# Substitutions in a minibinder against DNA polymerase III subunit chi

The binder covers the exposed face of one helix in its target, DNA polymerase III subunit chi from unclassified Gammaproteobacteria, along with the loop leading into that helix and the start of a second helix nearby. This surface has small and nonpolar residues in the middle and charged side chains around the edges. All structures here come from modelling, and each effect on binding is a prediction from those models rather than a measurement.

Target sequence: MTRVDFYVLPEGAAPMRFACDMAARILADQLNVHIHADSRADAVALDGMLWTFRDISFLPHALADDRTPDPAPIIIGWLGQAPTTDAVLINLSHELPDFAGGFRRVIEPVAASPEARAESRERYRQYRELGWELSSQQMDQDQGHANL

Starting binder, 91 residues: SKSRKEVVREKVAENYEKIAKLRNPIALIIYALAMAKVNGLSAEEAVEVTKEVAKEKGVELPESDEEMARDFRELSLETAREFLEAVERLA

Predicted structure:
């Protein structure tokens, strides 16, 4: 059963930067990641950002149409298909990809704009109708300092 | 006075070494298109800038003019801004 975790970002936060940071955390837990973008151009830009992320270290990643013998733990795609794996899906697109139900966990970053929040509420309803498990957390909770 | 296109071309050329660090075979294309998009250039102007910098740097472009124009249209402004910021943070 697919679980969807919504991450509501604070104003000014960068969704792609959040996706890079989350992918690094998931990889550290030895899970694969599939990041889904709206277009090829967006996916290539994100691929470039992963090369710059944590400017000293390299996160192994590849674009979905890159055919290598050993698939990277982070895959960036924009197509209507994705490999079925134990990967976590990070959805940076404006729509639910048809293949999302093949993943055990979907991460939905939500930008601070009213439009993004409205889209998120509609997708929340769609996921609930599918019987998927849902959670939501507000990231601006970081204003509170470490658990005292 | 410099045109908006000329300003964009110069910015892309100035950052070429950082772009090369991305190790993406079309990184120059996407960077140039992103810079053009945030500066309000047309798709035609964006393609021209990309080709001019590639010629200046001696780089072959793996995409046609039509493919680059399509990439420009599909590249979101939000993605363009994030990508440019990421490149600026490179040492």
């Amino acid at each position: 059963m697919t679980r969807v975790d919504f991450y509501v970002l604070p104003e000014g936060a960068a969704p792609m930067r959040f996706a890079c940071d989350m992918a690094a955390r998931i990889l550290a837990d030895q899970l694969n990641v599939h990041i889904h973008a709206d277009s090829r151009a967006d996916a290539v830009a994100l691929d470039g950002m992963l090369w710059t992320f944590r400017d000293i270290s390299f996160l192994p990643h590849a674009l979905a149409d890159d055919r290598t013998p050993d698939p990277a733990p982070i895959i960036i795609g924009w197509l209507g298909q994705a490999p079925t794996t134990d990967a976590v899906l990070i959805n940076l697109s404006h729509e639910l990809p048809d293949f999302a139900g093949g993943f055990r966990r979907v991460i939905e970053p939500v930008a601070a704009s009213p439009e993004a929040r409205a889209e998120s509420r509609e997708r929340y309803r769609q996921y609930r109708e599918l019987g998927w498990e849902l959670s939501s957390q507000q990231m601006d909770q970081d204003q509170g300092h470490a658990n005292l | 006075s410099k045109s908006r296109k000329e300003v964009v071309r110069e910015k892309v050329a100035e950052n070429y070494e950082k772009i090369a660090k991305l190790r993406n075979p079309i990184a120059l294309i996407i960077y140039a298109l992103a810079m053009a998009k945030v500066n309000g250039l047309s798709a035609e102007e964006a393609v021209e800038v990309t080709k001019e910098v590639a010629k200046e740097k001696g780089v072959e472009l793996p995409e046609s003019d039509e493919e680059m124009a399509r990439d420009f249209r599909e590249l979101s402004l939000e993605t363009a801004r994030e990508f440019l910021e990421a490149v600026e943070r490179l040492a």

In the starting model, binder residues I26, I30, L75 and F83 cover the target's A41, V44, A45 and G48. The binder's E63 and D71 pair with target R40, while its fifth helix reaches target A14, M16 and R17. Each variant carries one substitution and is compared with the reference, the best design up to that point.

## I to F at position 26

Changing I to F at position 26 is predicted to diminish binding. In the binder's second helix, I26 rests against target V44, and F26 keeps that contact without adding another. The flat, larger ring may fit against the valine less comfortably than a branched aliphatic chain, although the contacts alone do not show why. I26 stays.

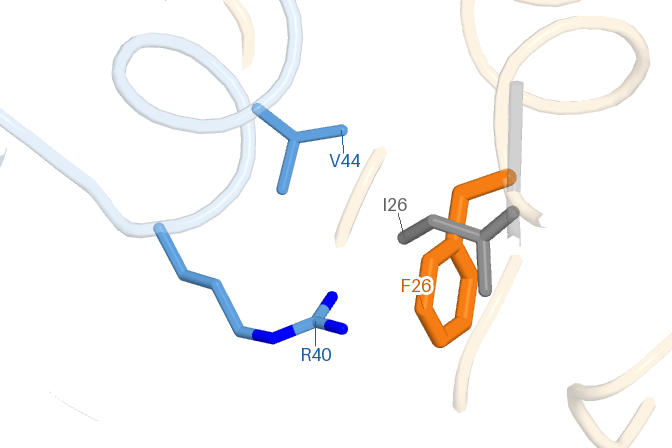
I to F at binder position 26 beside target R40 and V44, with the old side chain in gray, the new one in orange and target residues in blue. The close-ups each come from a single predicted structure, whose polar contacts are dashed; some don't hold up in repeat predictions, and the text doesn't count them.

## K to V at position 21

Predicted binding also falls with K to V at position 21. Neither side chain makes a lasting contact with the target from this spot in the first helix, so the interface offers no direct explanation. Valine is less suited to helices than lysine and might unsettle the binder locally. The reference keeps K21.

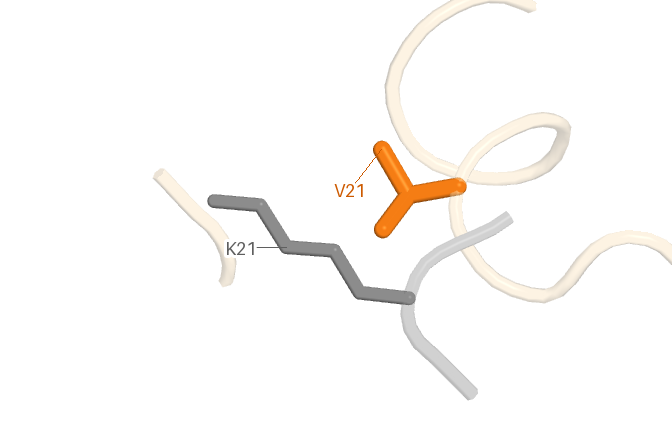
K to V at binder position 21, with no target residue near enough to draw.

## L to Y at position 22

The substitution of L to Y at position 22 is predicted to diminish binding sharply. L22, in the first helix, lies against target T52. With tyrosine, the model cannot place the binder reliably, so its new contacts are unknown. A long, rigid ring with a polar tip may be hard to accommodate where leucine fits. L22 is retained.

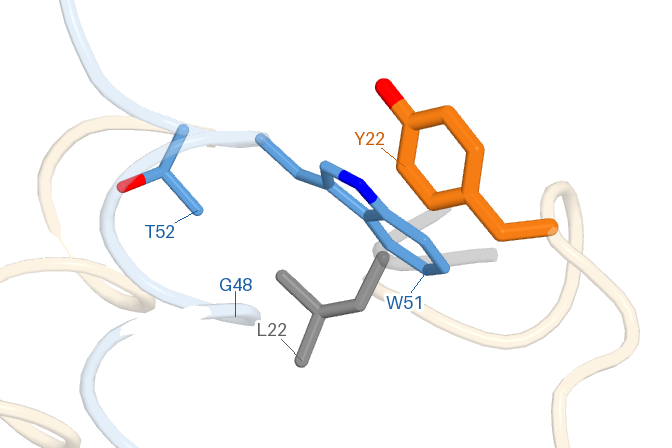
L to Y at binder position 22, overlaid on the earlier design's pose, with target G48, W51 and T52.

## D to W at position 71

A large drop in predicted binding follows D to W at position 71. From the fourth helix, D71 forms a salt bridge with target R40. Tryptophan removes the negative charge and adds considerable bulk, and the variant has no dependable bound arrangement. Either change could be responsible, and the reference keeps D71.

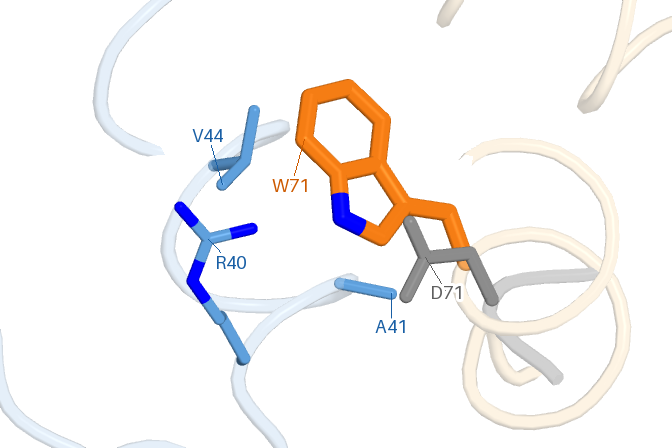
D to W at binder position 71, with target R40, A41 and V44.

## S to K at position 76

S to K at position 76 is predicted to boost binding. In the loop before the binder's fifth helix, S76 makes a backbone hydrogen bond to target D42. K76 preserves that bond, lies along target D38 and D42, and forms salt bridges with both. Elsewhere, binder I30 gains contact with target A41.

The likely advantage is that lysine's long, positive side chain can reach an acidic pair that serine leaves without a charged partner. This variant becomes the reference.

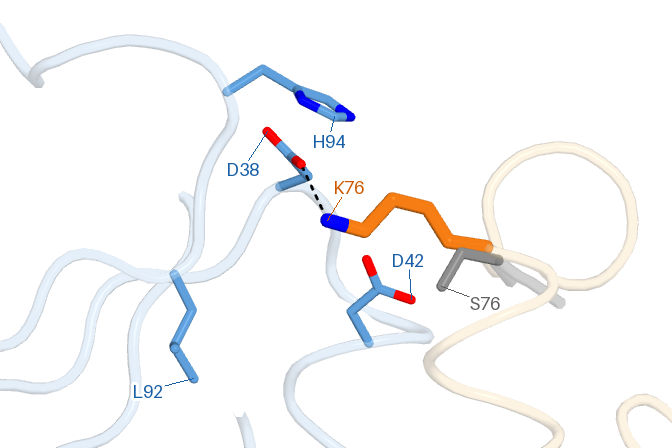
S to K at binder position 76, with target D38, D42, L92 and H94.

## V to A at position 8

Swapping V to A at position 8 boosts predicted binding as well. Neither residue, in the first helix, has a persistent contact with the target. The new contacts appear in the fifth helix, where binder F83 and A86 now meet target M49. Alanine is small and favors helices, so it may let the binder settle differently, but that indirect link is an inference. A8 is carried forward with K76.

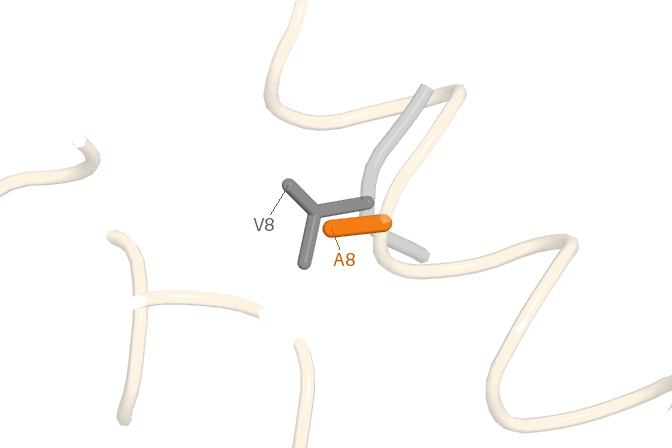
V to A at binder position 8, with no target residue close enough to show.

## Y to F at position 16

With Y to F at position 16, predicted binding is essentially unchanged. The substitution removes a hydroxyl from a ring in the first helix, and neither ring engages the target consistently. The hydroxyl appears to matter little to this interface. Y16 remains in the reference.

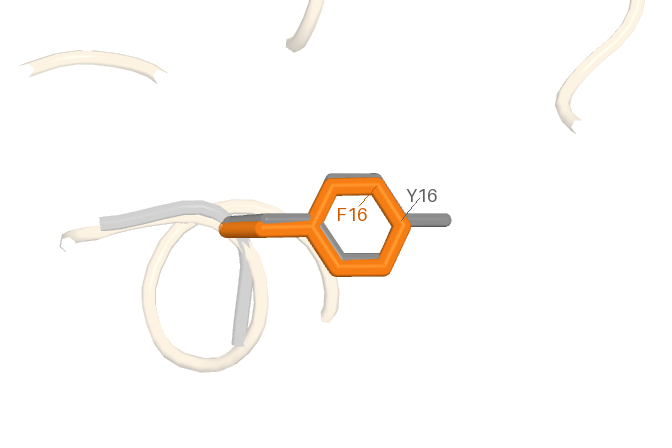
Y to F at binder position 16, with no target residue within drawing range.

## T to H at position 79

Going from T to H at position 79 is predicted to diminish binding greatly. T79, in the fifth helix, touches target M16 and D42 and hydrogen-bonds to D42. The histidine variant yields no trustworthy placement on the target. Threonine offers both a methyl group and a hydroxyl in little space, and a ring probably cannot reproduce that fit, even though it can form hydrogen bonds. T79 is kept.

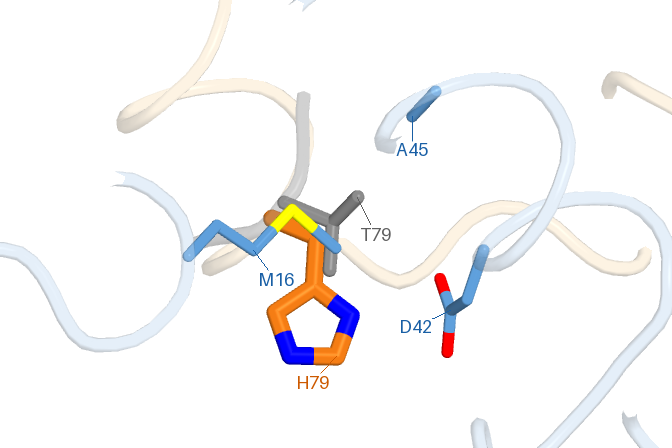
T to H at binder position 79, with target M16, D42 and A45.

## R to K at position 89

R to K at position 89 has no appreciable effect on predicted binding. Near the end of the fifth helix, R89 sits close to the similarly charged target R17, and K89 does the same. Any repulsion presumably persists, so this comparison does not reveal what removing the charge would do. R89 stays.

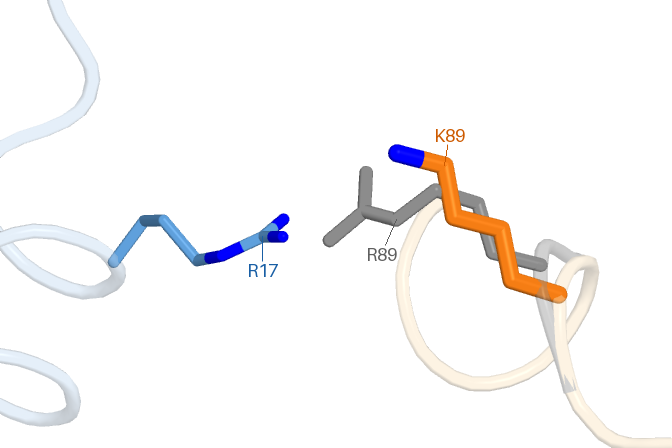
R to K at binder position 89, with target R17.

## A to H at position 27

The models predict that A to H at position 27 boosts binding. A27, in the second helix, has no sustained contact with the target. H27 reaches across to hydrogen-bond with target D47 and rest against G48. Glycine has no side chain, which plausibly leaves room for the ring while the neighboring aspartate gives it a polar partner. H27 joins A8 and K76 in the reference.

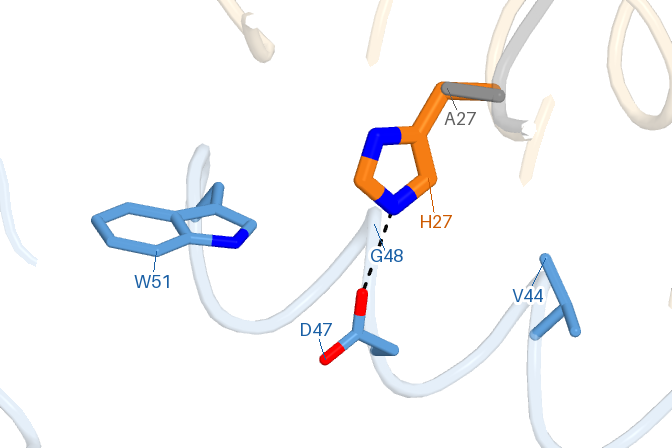
A to H at binder position 27, with target V44, D47, G48 and W51.

## E to K at position 82

For E to K at position 82, the prediction is a steep loss of binding. E82, in the fifth helix, touches target A14, M16 and M49 and accepts hydrogen bonds from the backbone of M16 and R17. K82 retains only the contacts with A14 and M49. Lysine cannot accept those bonds, and it brings positive charge toward target R17 and the start of a helix, where such charge is generally unfavorable. E82 is retained.

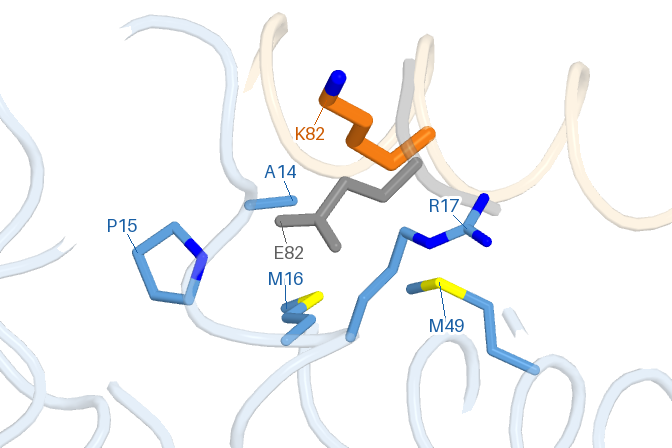
E to K at binder position 82, with target A14, P15, M16, R17 and M49.

## L to Q at position 90

Predicted binding holds steady after L to Q at position 90. In the binder's tail, both side chains touch target T52. This peripheral contact seems to accept a polar chain of similar size as readily as a nonpolar one. The reference keeps L90.

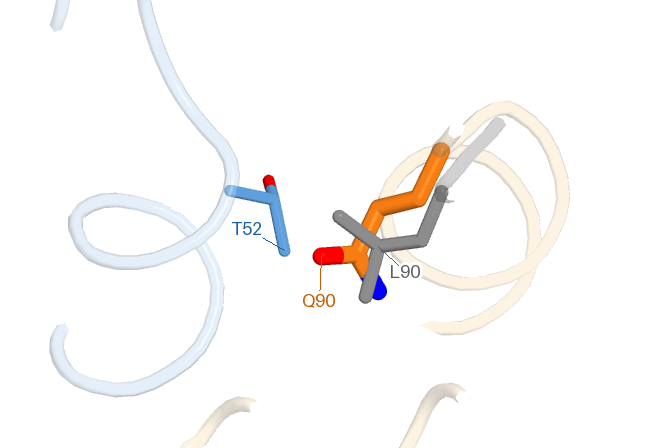
L to Q at binder position 90, with target T52.

## E to I at position 74

E to I at position 74 is expected to diminish binding severely. In the reference, E74 lies against target S39 from the end of the fourth helix. With isoleucine, the bound position becomes too uncertain to interpret. A nonpolar side chain that branches near the backbone may suit this polar edge poorly or distort the turn out of the helix. E74 stays.

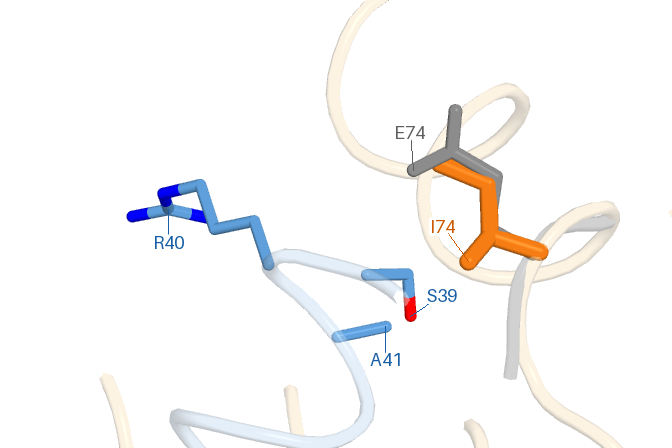
E to I at binder position 74, superimposed on the earlier design's pose, with target S39, R40 and A41.

## E to V at position 82

Changing E to V at position 82 leaves predicted binding about level. Like lysine, valine keeps the contacts with target A14 and M49 while giving up the M16 contact and both backbone hydrogen bonds. Those losses alone therefore cannot account for the lysine result, and its positive charge or length is the likelier cause. A compact nonpolar residue appears acceptable here but brings no gain, so E82 remains.

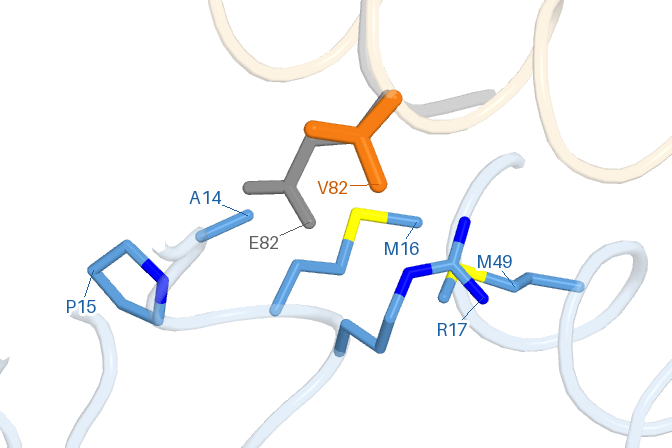
E to V at binder position 82, with target A14, P15, M16, R17 and M49.

## E to H at position 82

The substitution of E to H at position 82 is predicted to diminish binding, though less than lysine does. H82 touches only target A14, losing the contacts with M16 and M49 as well as the hydrogen bonds. Because valine manages without those bonds, an awkward ring shape and the lost M49 contact are more plausible explanations. E82 is again kept.

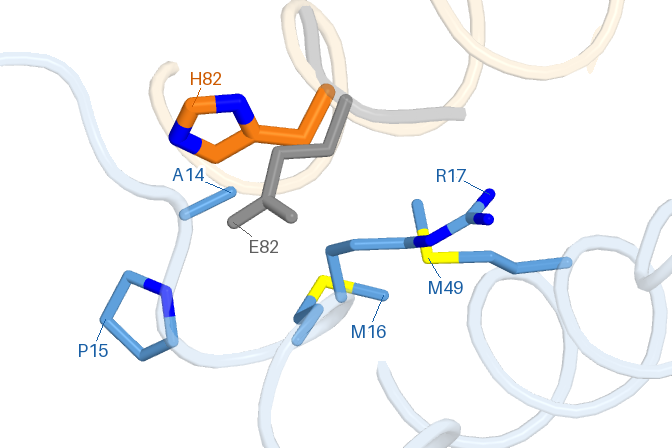
E to H at binder position 82, with target A14, P15, M16, R17 and M49.

## L to V at position 75

Predicted binding is greatly diminished by L to V at position 75. Both residues touch target A41 from the loop between the fourth and fifth helices, so the contacts do not explain the size of the effect. Shorter and branched closer to the backbone, valine may fill the space less well or shift the loop that carries K76. L75 stays.

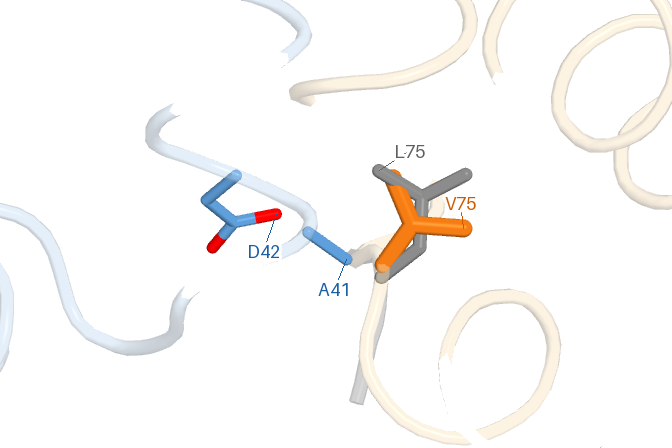
L to V at binder position 75, with target A41 and D42.

## The resulting design

The best design combines V to A at position 8, A to H at position 27 and S to K at position 76. Its predicted binding is far stronger than that of the starting binder, and its interface is modelled with confidence. In this model, binder L22 lies against target W51.

Final sequence: SKSRKEVAREKVAENYEKIAKLRNPIHLIIYALAMAKVNGLSAEEAVEVTKEVAKEKGVELPESDEEMARDFRELKLETAREFLEAVERLA

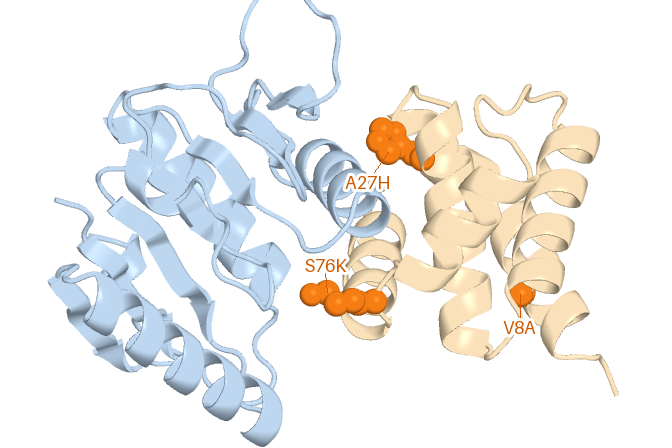
The whole final complex, with the target in pale blue, the binder in pale orange and the side chains that differ from the start as orange spheres.

## What this target wants from a binder

The predictions favor close-fitting nonpolar side chains along the target helix. Binder L75, I26, I30, F83 and A86 cover the stretch from target A41 to M49, and L22 meets W51. Shape appears to matter, with leucine preferred to tyrosine at position 22 and to valine at 75, and isoleucine preferred to phenylalanine at 26.

Around this core, the models favor complementary polar groups on the binder: lysine at 76 for target D38 and D42, histidine at 27 for D47 and G48, and a small hydrogen-bonding threonine at 79 for D42. Acidic residues at 63 and 71 pair with target R40, and glutamate at 74 suits the edge by S39. Binder position 82 accepts glutamate or valine.

The predictions argue against bulky rings at binder positions 71 and 79, isoleucine at 74, and lysine or histidine at 82. Positions 16, 89 and 90 tolerate the changes tried. Residues without target contacts also deserve attention, since predicted binding favors alanine over valine at 8 and lysine over valine at 21.